# Antibody mutations at the desulfoferrodoxin interface

The target is desulfoferrodoxin from Candidatus Onthousia: MKIYVCKKCGNVILKLEDKSEALVCCGEKMTLVEANTTEAATEKHLPVYEIKDGMINIKVGEVEHPMTDEHYISFIILASDDNYMIKKLTAGDKPEASFPYDKSYNKIYAYCNLHSLWLTEIK

The starting antibody Fv, numbered sequentially along each chain: VH: QVQLKQSGPGLVQPSQSLSITCTVSGFSLNDYAIHWVRQSPGKGLEWLGLIITGEEIEYSPAFISRLSISEDNSKSQVFFKMNSLQADDTAIYFCARGPKGGGNKAMYYWGQGTSVTVSS VL: DIVMTQSQKFMSTTVGDRVSITCKASQNVDSFLAWYQQKPGQSPKLLIYSATKRRTGVPDRFTGSGSGTDFTLTISNMQSEDLADYFCQQLKPQPPYTFGGGTKLEIK

A model of the two together, with the target as the first chain:
């Protein structure tokens, strides 16, 4: 899974087919984002989860992340090798998502508009 | 809790320099952009520049030749310096905080303003 | 530089009315537009960001609309505390980030 961001305007894209690296936004090459590389509070950014009754309930993070206009979790992704489920969030939402779960899903991503991408592996 | 506190009113003589300090509290300069804006009766609101600590500084092209923005993160301070002031630089000067990226640079929190008069 | 034009410098209105303030950009700014309110002797206050999104705590009688070059701030059910100057600002990610000339709301 490859996520790119524009540092100028904040466009975030998920690249579904990995062909060329010629992704340009606002006159510059988009930045490939690597999870868990930003220095910030891990207790607020690393997704935590509970699997119950065929559902996965996700919170970002162990300590609740802010959800203000200027500092928020933009989306949560539950991922397997072949499938993605995405919850889009905005300011004022709780930093949470619930998805139907099966054990093929093994990764949870959360994106903070200030502190970038965070990944928790299931299990 | 978020505050931007500016240095007091200034009287500046023609051709001299203006210096204003914006002292911030309730947030880290690493996480937000600090903008400088002035307001005058004749020109309204004018964006002058911004600083994002450790990343970038942007200046308005109209002011880049005489404007310098810097910071001291350990003191939570941003410094504004403009050289060669003339009478039409008489204005209220503001510092303001906005998001550092993500396509939203709107200024959510403003300092109280520094009234600057350029007189001989 | 992108020129932001607020064609009406003054607007007269009455409490309870619907007021629309316009802002036109000289070129496409997508949705990178903010609206500010300013009362005499005070700093500007952000009302709307990204053209249509209300800042948390702003009353829902304030509505931003438009994209590209034509933008509108609408105040429904006008209140006396809404008497102020209103400014648009384009924030397209390339400096300078220019303001409109302002629109003053007056009671009449």
């Amino acid at each position: 899974m490859k996520i790119y961001v524009c540092k100028k305007c904040g466009n975030v894209i998920l690249k579904l087919e990995d062909k060329s690296e010629a992704l340009v936004c606002c006159g510059e090459k988009m930045t490939l984002v690597e999870a868990n590389t930003t220095e910030a509070a891990t207790e607020k950014h690393l997704p935590v989860y509970e699997i119950k009754d065929g559902m996965i309930n996700i919170k970002v993070g162990e300590v609740e992340h802010p959800m203000t206009d200027e500092h928020y979790i933009s989306f949560i992704i539950l991922a397997s090798d072949d499938n993605y489920m995405i919850k889009k969030l905005t300011a004022g939402d709780k930093p949470e998502a619930s998805f139907p779960y099966d054990k093929s899903y093994n990764k949870i991503y959360a994106y903070c508009n200030l502190h970038s991408l965070w990944l928790t592996e299931i299990k | 809790q978020v505050q931007l506190k500016q240095s007091g009113p200034g009287l500046v003589q023609p051709s001299q320099s203006l210096s204003i300090t914006c002292t911030v509290s309730g947030f880290s300069l690493n996480d937000y952009a600090i903008h400088w804006v002035r307001q005058s009766p004749g020109k309204g609101l004018e964006w002058l520049g911004l600083i994002i600590t450790g990343e970038e500084i942007e200046y308005s092209p109209a002011f880049i030749s005489r404007l310098s923005i810097s910071e001291d993160n350990s003191k939570s301070q941003v410094f504004f310096k403009m050289n060669s002031l003339q009478a039409d630089d008489t204005a209220i000067y503001f510092c303001a905080r906005g998001p550092k990226g993500g396509g939203n640079k709107a200024m959510y929190y403003w300092g109280q303003g520094t009234s600057v008069t350029v007189s001989s | 530089d992108i020129v932001m034009t607020q064609s009406q410098k003054f607007m007269s209105t009455t409490v309870g009315d619907r007021v629309s303030i316009t802002c036109k950009a000289s070129q496409n700014v997508d949705s990178f537009l903010a609206w500010y309110q300013q009362k005499p002797g005070q700093s500007p206050k952000l009302l709307i960001y990204s053209a249509t999104k209300r800042r948390t705590g702003v009353p829902d009688r304030f509505t931003g609309s438009g994209s590209g070059t034509d933008f509108t701030l609408t105040i429904s059910n006008m209140q006396s505390e809404d008497l102020a100057d209103y400014f648009c600002q384009q924030l397209k990610p390339q400096p300078p980030y220019t303001f409109g000339g302002g629109t003053k709301l007056e009671i009449k």

All structures and outcomes here are computed rather than measured, so real binding may differ.

## CDR-H1 and the base of CDR-H3

The first design combines H:D31F and H:G98A (H: and L: mark the antibody's heavy and light chains; target residues have no prefix). H:D31, in CDR-H1, hydrogen-bonds to H115, while H:G98, in CDR-H3, only grazes E70. The pair is predicted to bind far worse than the starting baseline, and no reliable complex emerges. Phenylalanine cannot supply the side-chain hydrogen bond, although the alanine may also contribute.

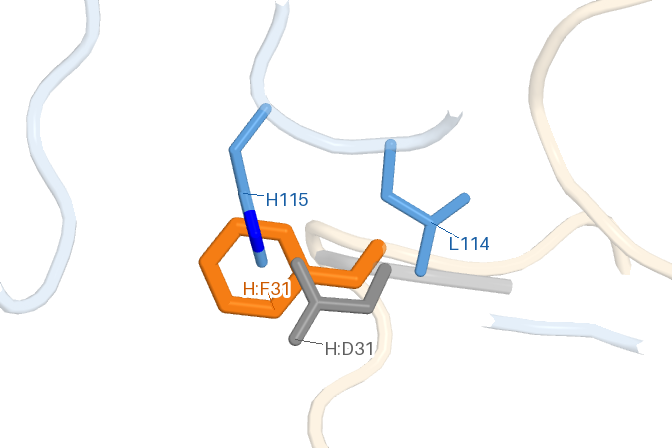
H:D31F beside L114 and H115, with the old side chain gray, the new one orange and target residues blue. Each close-up shows one of several predicted models, with close polar atoms joined by dashes; the text goes by what most predictions agree on, which may be fewer bonds.

H:D31S shortens the same partner of H115, and H:R97K replaces the CDR-H3 arginine that forms a salt bridge with E70. Together they are expected to reduce affinity sharply, leaving the binding mode uncertain. Serine stays polar and lysine stays positive, so reach and geometry may matter beyond general chemical character.

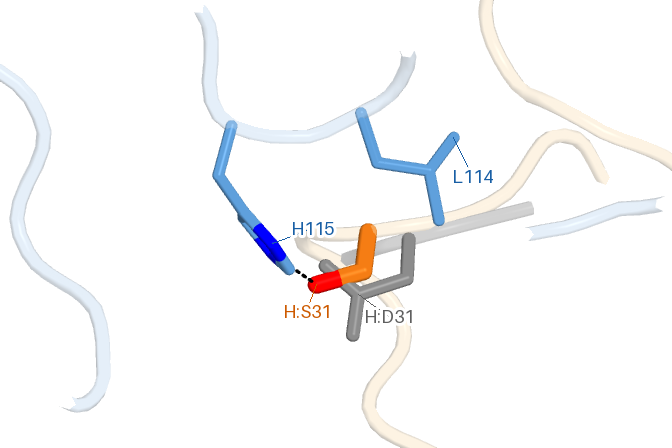
H:D31S near target residues L114 and H115.

## Around D69 and E70

The next design pairs H:Y108F, at a CDR-H3 ring lying against D69 and E70, with L:Q94N, at a CDR-L3 residue without a stable target contact. It is predicted to bind better and becomes the baseline. H:F108 keeps the ring's contacts, L:N94 hydrogen-bonds to K8, and L:Y49 gains a hydrogen bond to D69. The tyrosine hydroxyl at H:108 appears dispensable, and the shorter amide may be better placed for K8, but the two contributions cannot be separated.

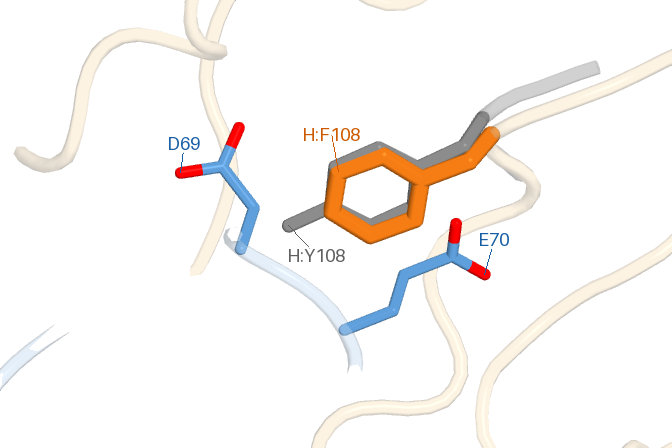
H:Y108F alongside D69 and E70.

H:G103S adds a side chain where CDR-H3 makes a backbone-to-backbone hydrogen bond with C9, and H:F108M exchanges the ring against D69 and E70 for a flexible chain. The combination is computed to be unfavorable. H:M108 still contacts both acidic residues, but H:S103 loses the hydrogen bond and merely brushes C9. That loss is a plausible cause, as is a looser fit of methionine.

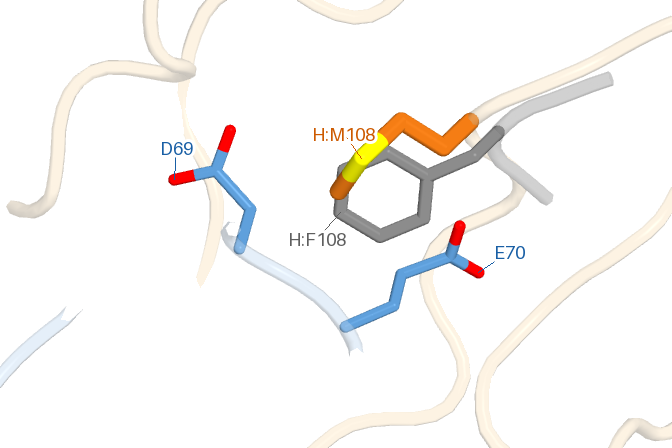
H:F108M with target residues D69 and E70.

H:R97H alters the salt-bridge partner of E70, while L:Y49R replaces the framework tyrosine that rests against D69 and hydrogen-bonds to it. Predicted binding is much worse, and the antibody cannot be placed with confidence. Histidine is shorter than arginine and mostly neutral. A positive charge might seem to suit D69, but it comes here at the expense of a flat ring that offers both surface and a hydroxyl.

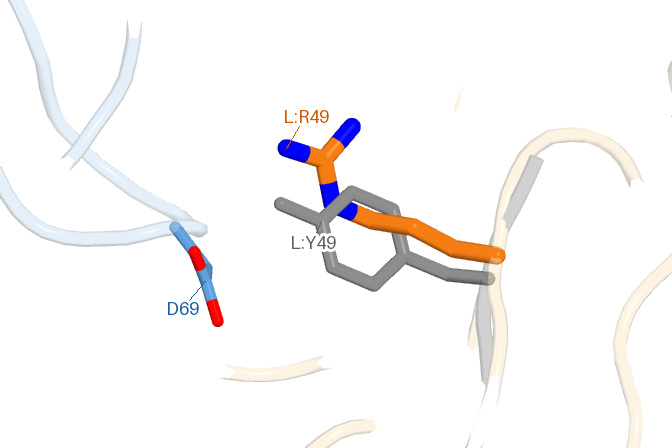
L:Y49R next to D69.

The mutations H:Y32K and H:Y109P affect a CDR-H1 ring that contacts E70 and L114 and a CDR-H3 ring that skims E70. A large drop in affinity is expected, with no dependable model of the complex. Lysine probably covers the nonpolar L114 less well than tyrosine, and proline may distort the base of the loop.

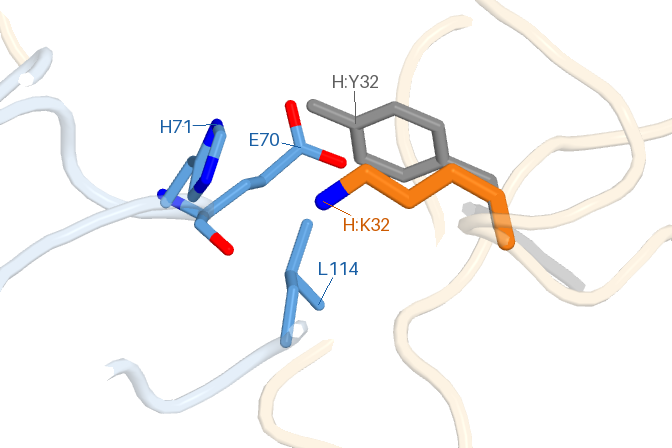
H:Y32K near E70, H71 and L114, with the variant laid onto the earlier design's pose.

## The C9 loop and the flanking contacts

H:R97I removes the charge paired with E70, and H:G103N changes the glycine bonded to the backbone of C9. This design is predicted to bind worse, though it still forms a defined complex. H:I97 has no lasting target contact. Instead, H:F27 and H:Y109 meet E70, the latter with a hydrogen bond, which may partly compensate for the missing salt bridge. H:N103 preserves the bond to C9, so that interaction does not strictly require glycine.

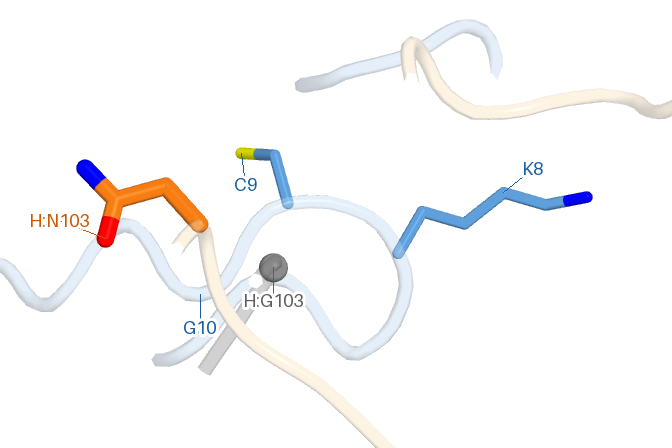
H:G103N beside K8, C9 and G10.

H:F108Y restores the original tyrosine against D69 and E70, and L:F32A truncates the CDR-L1 ring that lies on C9. The result is computed to be unfavorable. H:Y108 touches the same residues as phenylalanine, whereas L:A32 no longer holds contact with the target. Lost nonpolar packing at C9 is a likely cost, although the returning hydroxyl could add to it.

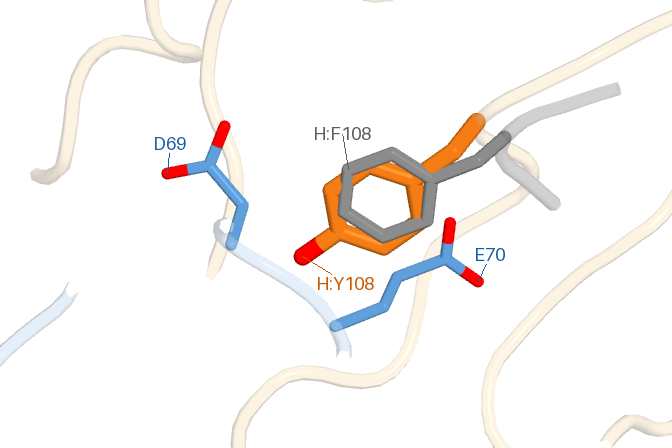
H:F108Y against D69 and E70.

H:D31E lengthens the acid that hydrogen-bonds to H115, and L:R55M neutralizes a CDR-L2 residue at the fringe of D69. These changes are expected to reduce affinity. H:E31 retains the hydrogen bond and H:M55's light-chain counterpart, L:M55, remains marginally in touch with D69, so the contacts do not explain the result. Greater side-chain flexibility or weaker attraction to the acidic loop may be involved.

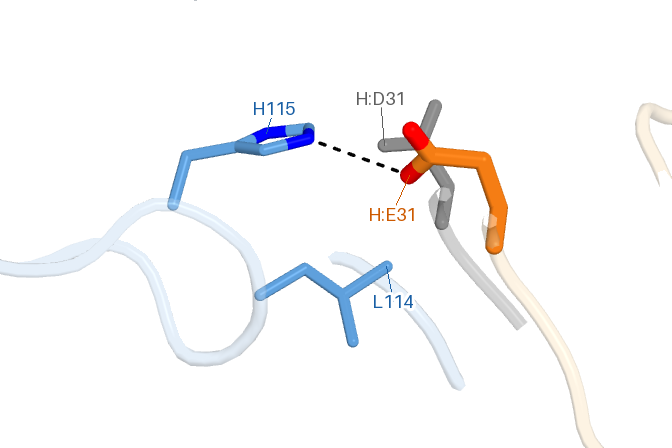
H:D31E near L114 and H115.

H:Y32T and L:Y49N substitute small polar residues for the tyrosine against E70 and L114 and the tyrosine bonded to D69. The design is predicted to bind far worse, and its position on the target is unresolved. Both replacements can form hydrogen bonds, but presumably lack the reach and broad surface of the rings.

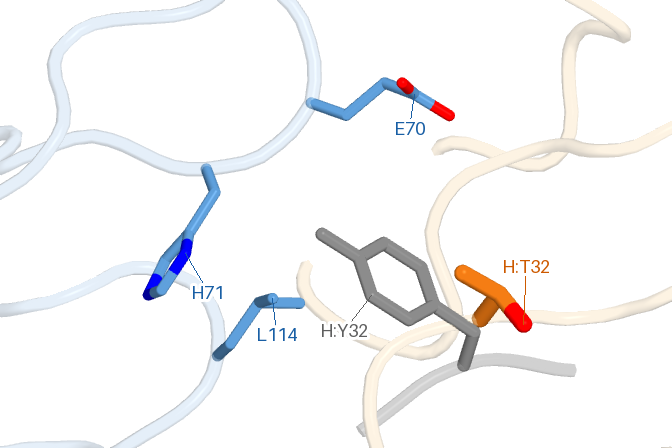
H:Y32T with target residues E70, H71 and L114.

## Along CDR-H3

H:P99D replaces a proline that sits against E70, and H:G102S modifies a glycine in faint contact with C9 and G10. The pair is computed to be strongly unfavorable and yields no trustworthy bound arrangement. Aspartate could repel E70 while giving up proline's rigidity, and serine could crowd the turn or restrict its backbone.

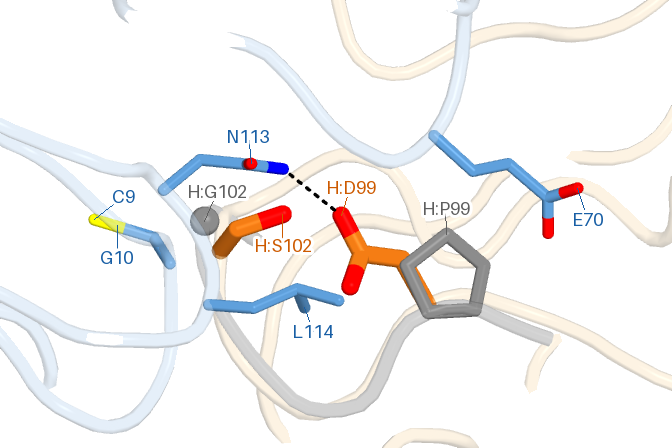
H:G102S and H:P99D among C9, G10, E70, N113 and L114.

H:G102D places an acid at that same glycine near C9 and G10, while H:F108V shrinks the residue contacting D69 and E70. Affinity is expected to fall steeply, and the docking is again uncertain. Both substitutions at H:102 are consistent with a need for glycine, though neither occurs alone. The short, branched valine may also leave a gap beside the acidic loop.

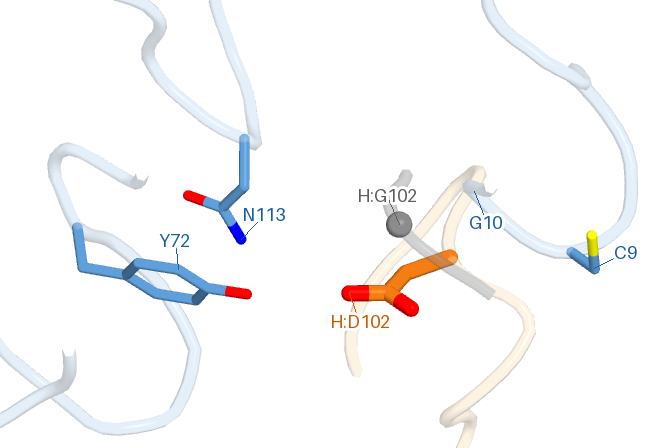
H:G102D near C9, G10, Y72 and N113.

H:G98T adds a branched side chain at the edge of E70, and L:D30E extends a CDR-L1 acid that has no consistent target contact. This design is predicted to bind far better and is carried forward as the baseline. Neither mutated residue gains a contact, but H:N104 now hydrogen-bonds to the backbone of D69 and lies against Y72. The benefit appears indirect. Threonine may favor a CDR-H3 shape that presents H:N104, although a role for L:E30 cannot be excluded.

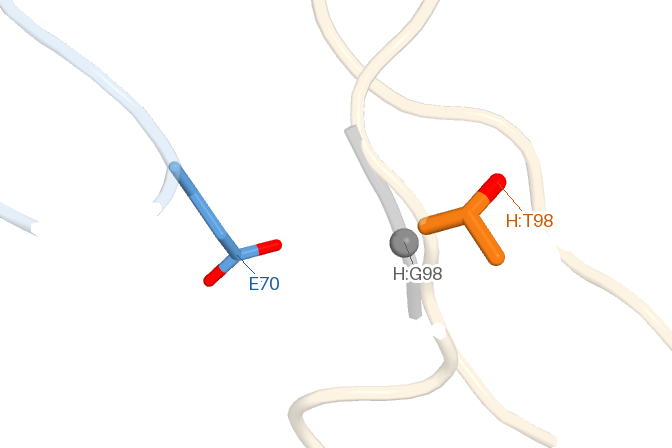
H:G98T beside E70.

H:Y32W enlarges the ring against E70 and L114, and H:T98K puts a long, positive side chain in place of the threonine grazing E70. The mutations are expected to reduce affinity. H:W32 keeps both contacts, but H:K98 does not engage the target, and L:Y49 loses its hydrogen bond to D69. Either larger residue might shift the fit around the acidic loop, and the added charge finds no salt bridge with E70.

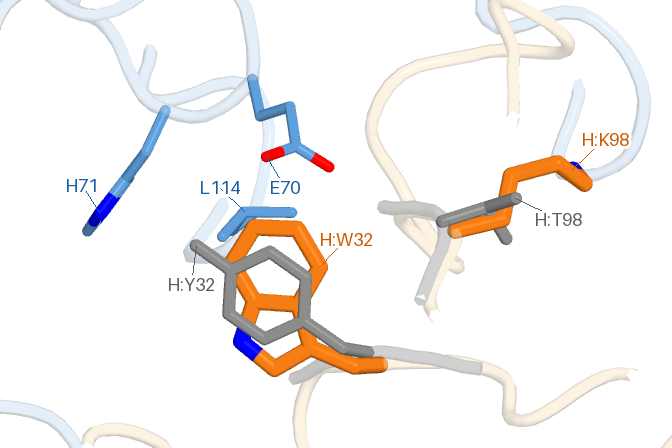
H:Y32W and H:T98K near E70, H71 and L114.

## CDR-H2

H:I52L and H:T53S remove beta-branching from adjacent CDR-H2 residues, neither of which maintains contact with the target. The design is predicted to bind better and becomes the baseline. Both positions stay out of contact, yet H:K100 now rests against L114, and L:N94 adds packing to its hydrogen bond with K8. A subtle adjustment of neighboring loops is possible, but no direct interaction accounts for the gain.

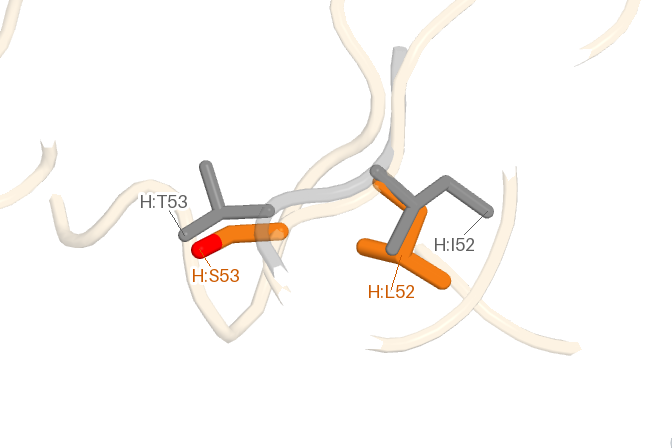
H:I52L and H:T53S, with no target residue close enough to be drawn.

## The whole complex

The best design overall carries H:I52L, H:T53S, H:G98T, H:Y108F, L:D30E and L:Q94N. It is predicted to bind far better than the starting antibody, with a confidently modelled interface.

Its sequence is: VH: QVQLKQSGPGLVQPSQSLSITCTVSGFSLNDYAIHWVRQSPGKGLEWLGLILSGEEIEYSPAFISRLSISEDNSKSQVFFKMNSLQADDTAIYFCARTPKGGGNKAMFYWGQGTSVTVSS VL: DIVMTQSQKFMSTTVGDRVSITCKASQNVESFLAWYQQKPGQSPKLLIYSATKRRTGVPDRFTGSGSGTDFTLTISNMQSEDLADYFCQQLKPNPPYTFGGGTKLEIK

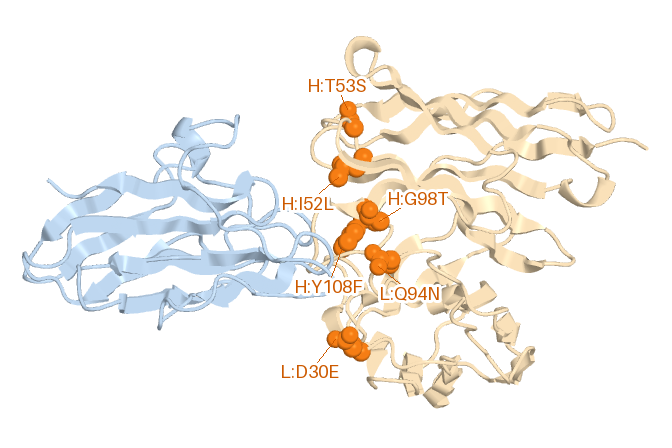
The final complex, with the target pale blue, the antibody pale orange and side chains that differ from the start shown as orange spheres.

## What the target wants from a binder

The predictions favor surrounding D69 and E70 with rings and well-placed polar groups. E70 takes a salt bridge from arginine at H:97 and packing from tyrosine at H:32, proline at H:99 and phenylalanine at H:108. D69 also meets that phenylalanine, and forms hydrogen bonds with tyrosine at L:49, threonine at L:56 and asparagine at H:104, which additionally contacts Y72.

At K8 and C9, the favored arrangement is a close backbone approach by glycine at H:103, nonpolar cover from phenylalanine at L:32 and proline at L:93, and asparagine at L:94 bonded to K8. L:P93 also reaches C26. At H115 the preferred partner is aspartate at H:31, while H:Y32 and H:K100 cover L114.

Because every mutation is tested in a pair, individual preferences remain inferences. The predictions argue against replacing H:R97, removing the contact rings, adding a side chain at H:102, placing an acid at H:99, or assuming that a new positive charge will pair with the acidic loop. They also favor exploring modest changes at supporting positions, such as threonine at H:98 or the CDR-H2 pair, which may help other residues meet the target.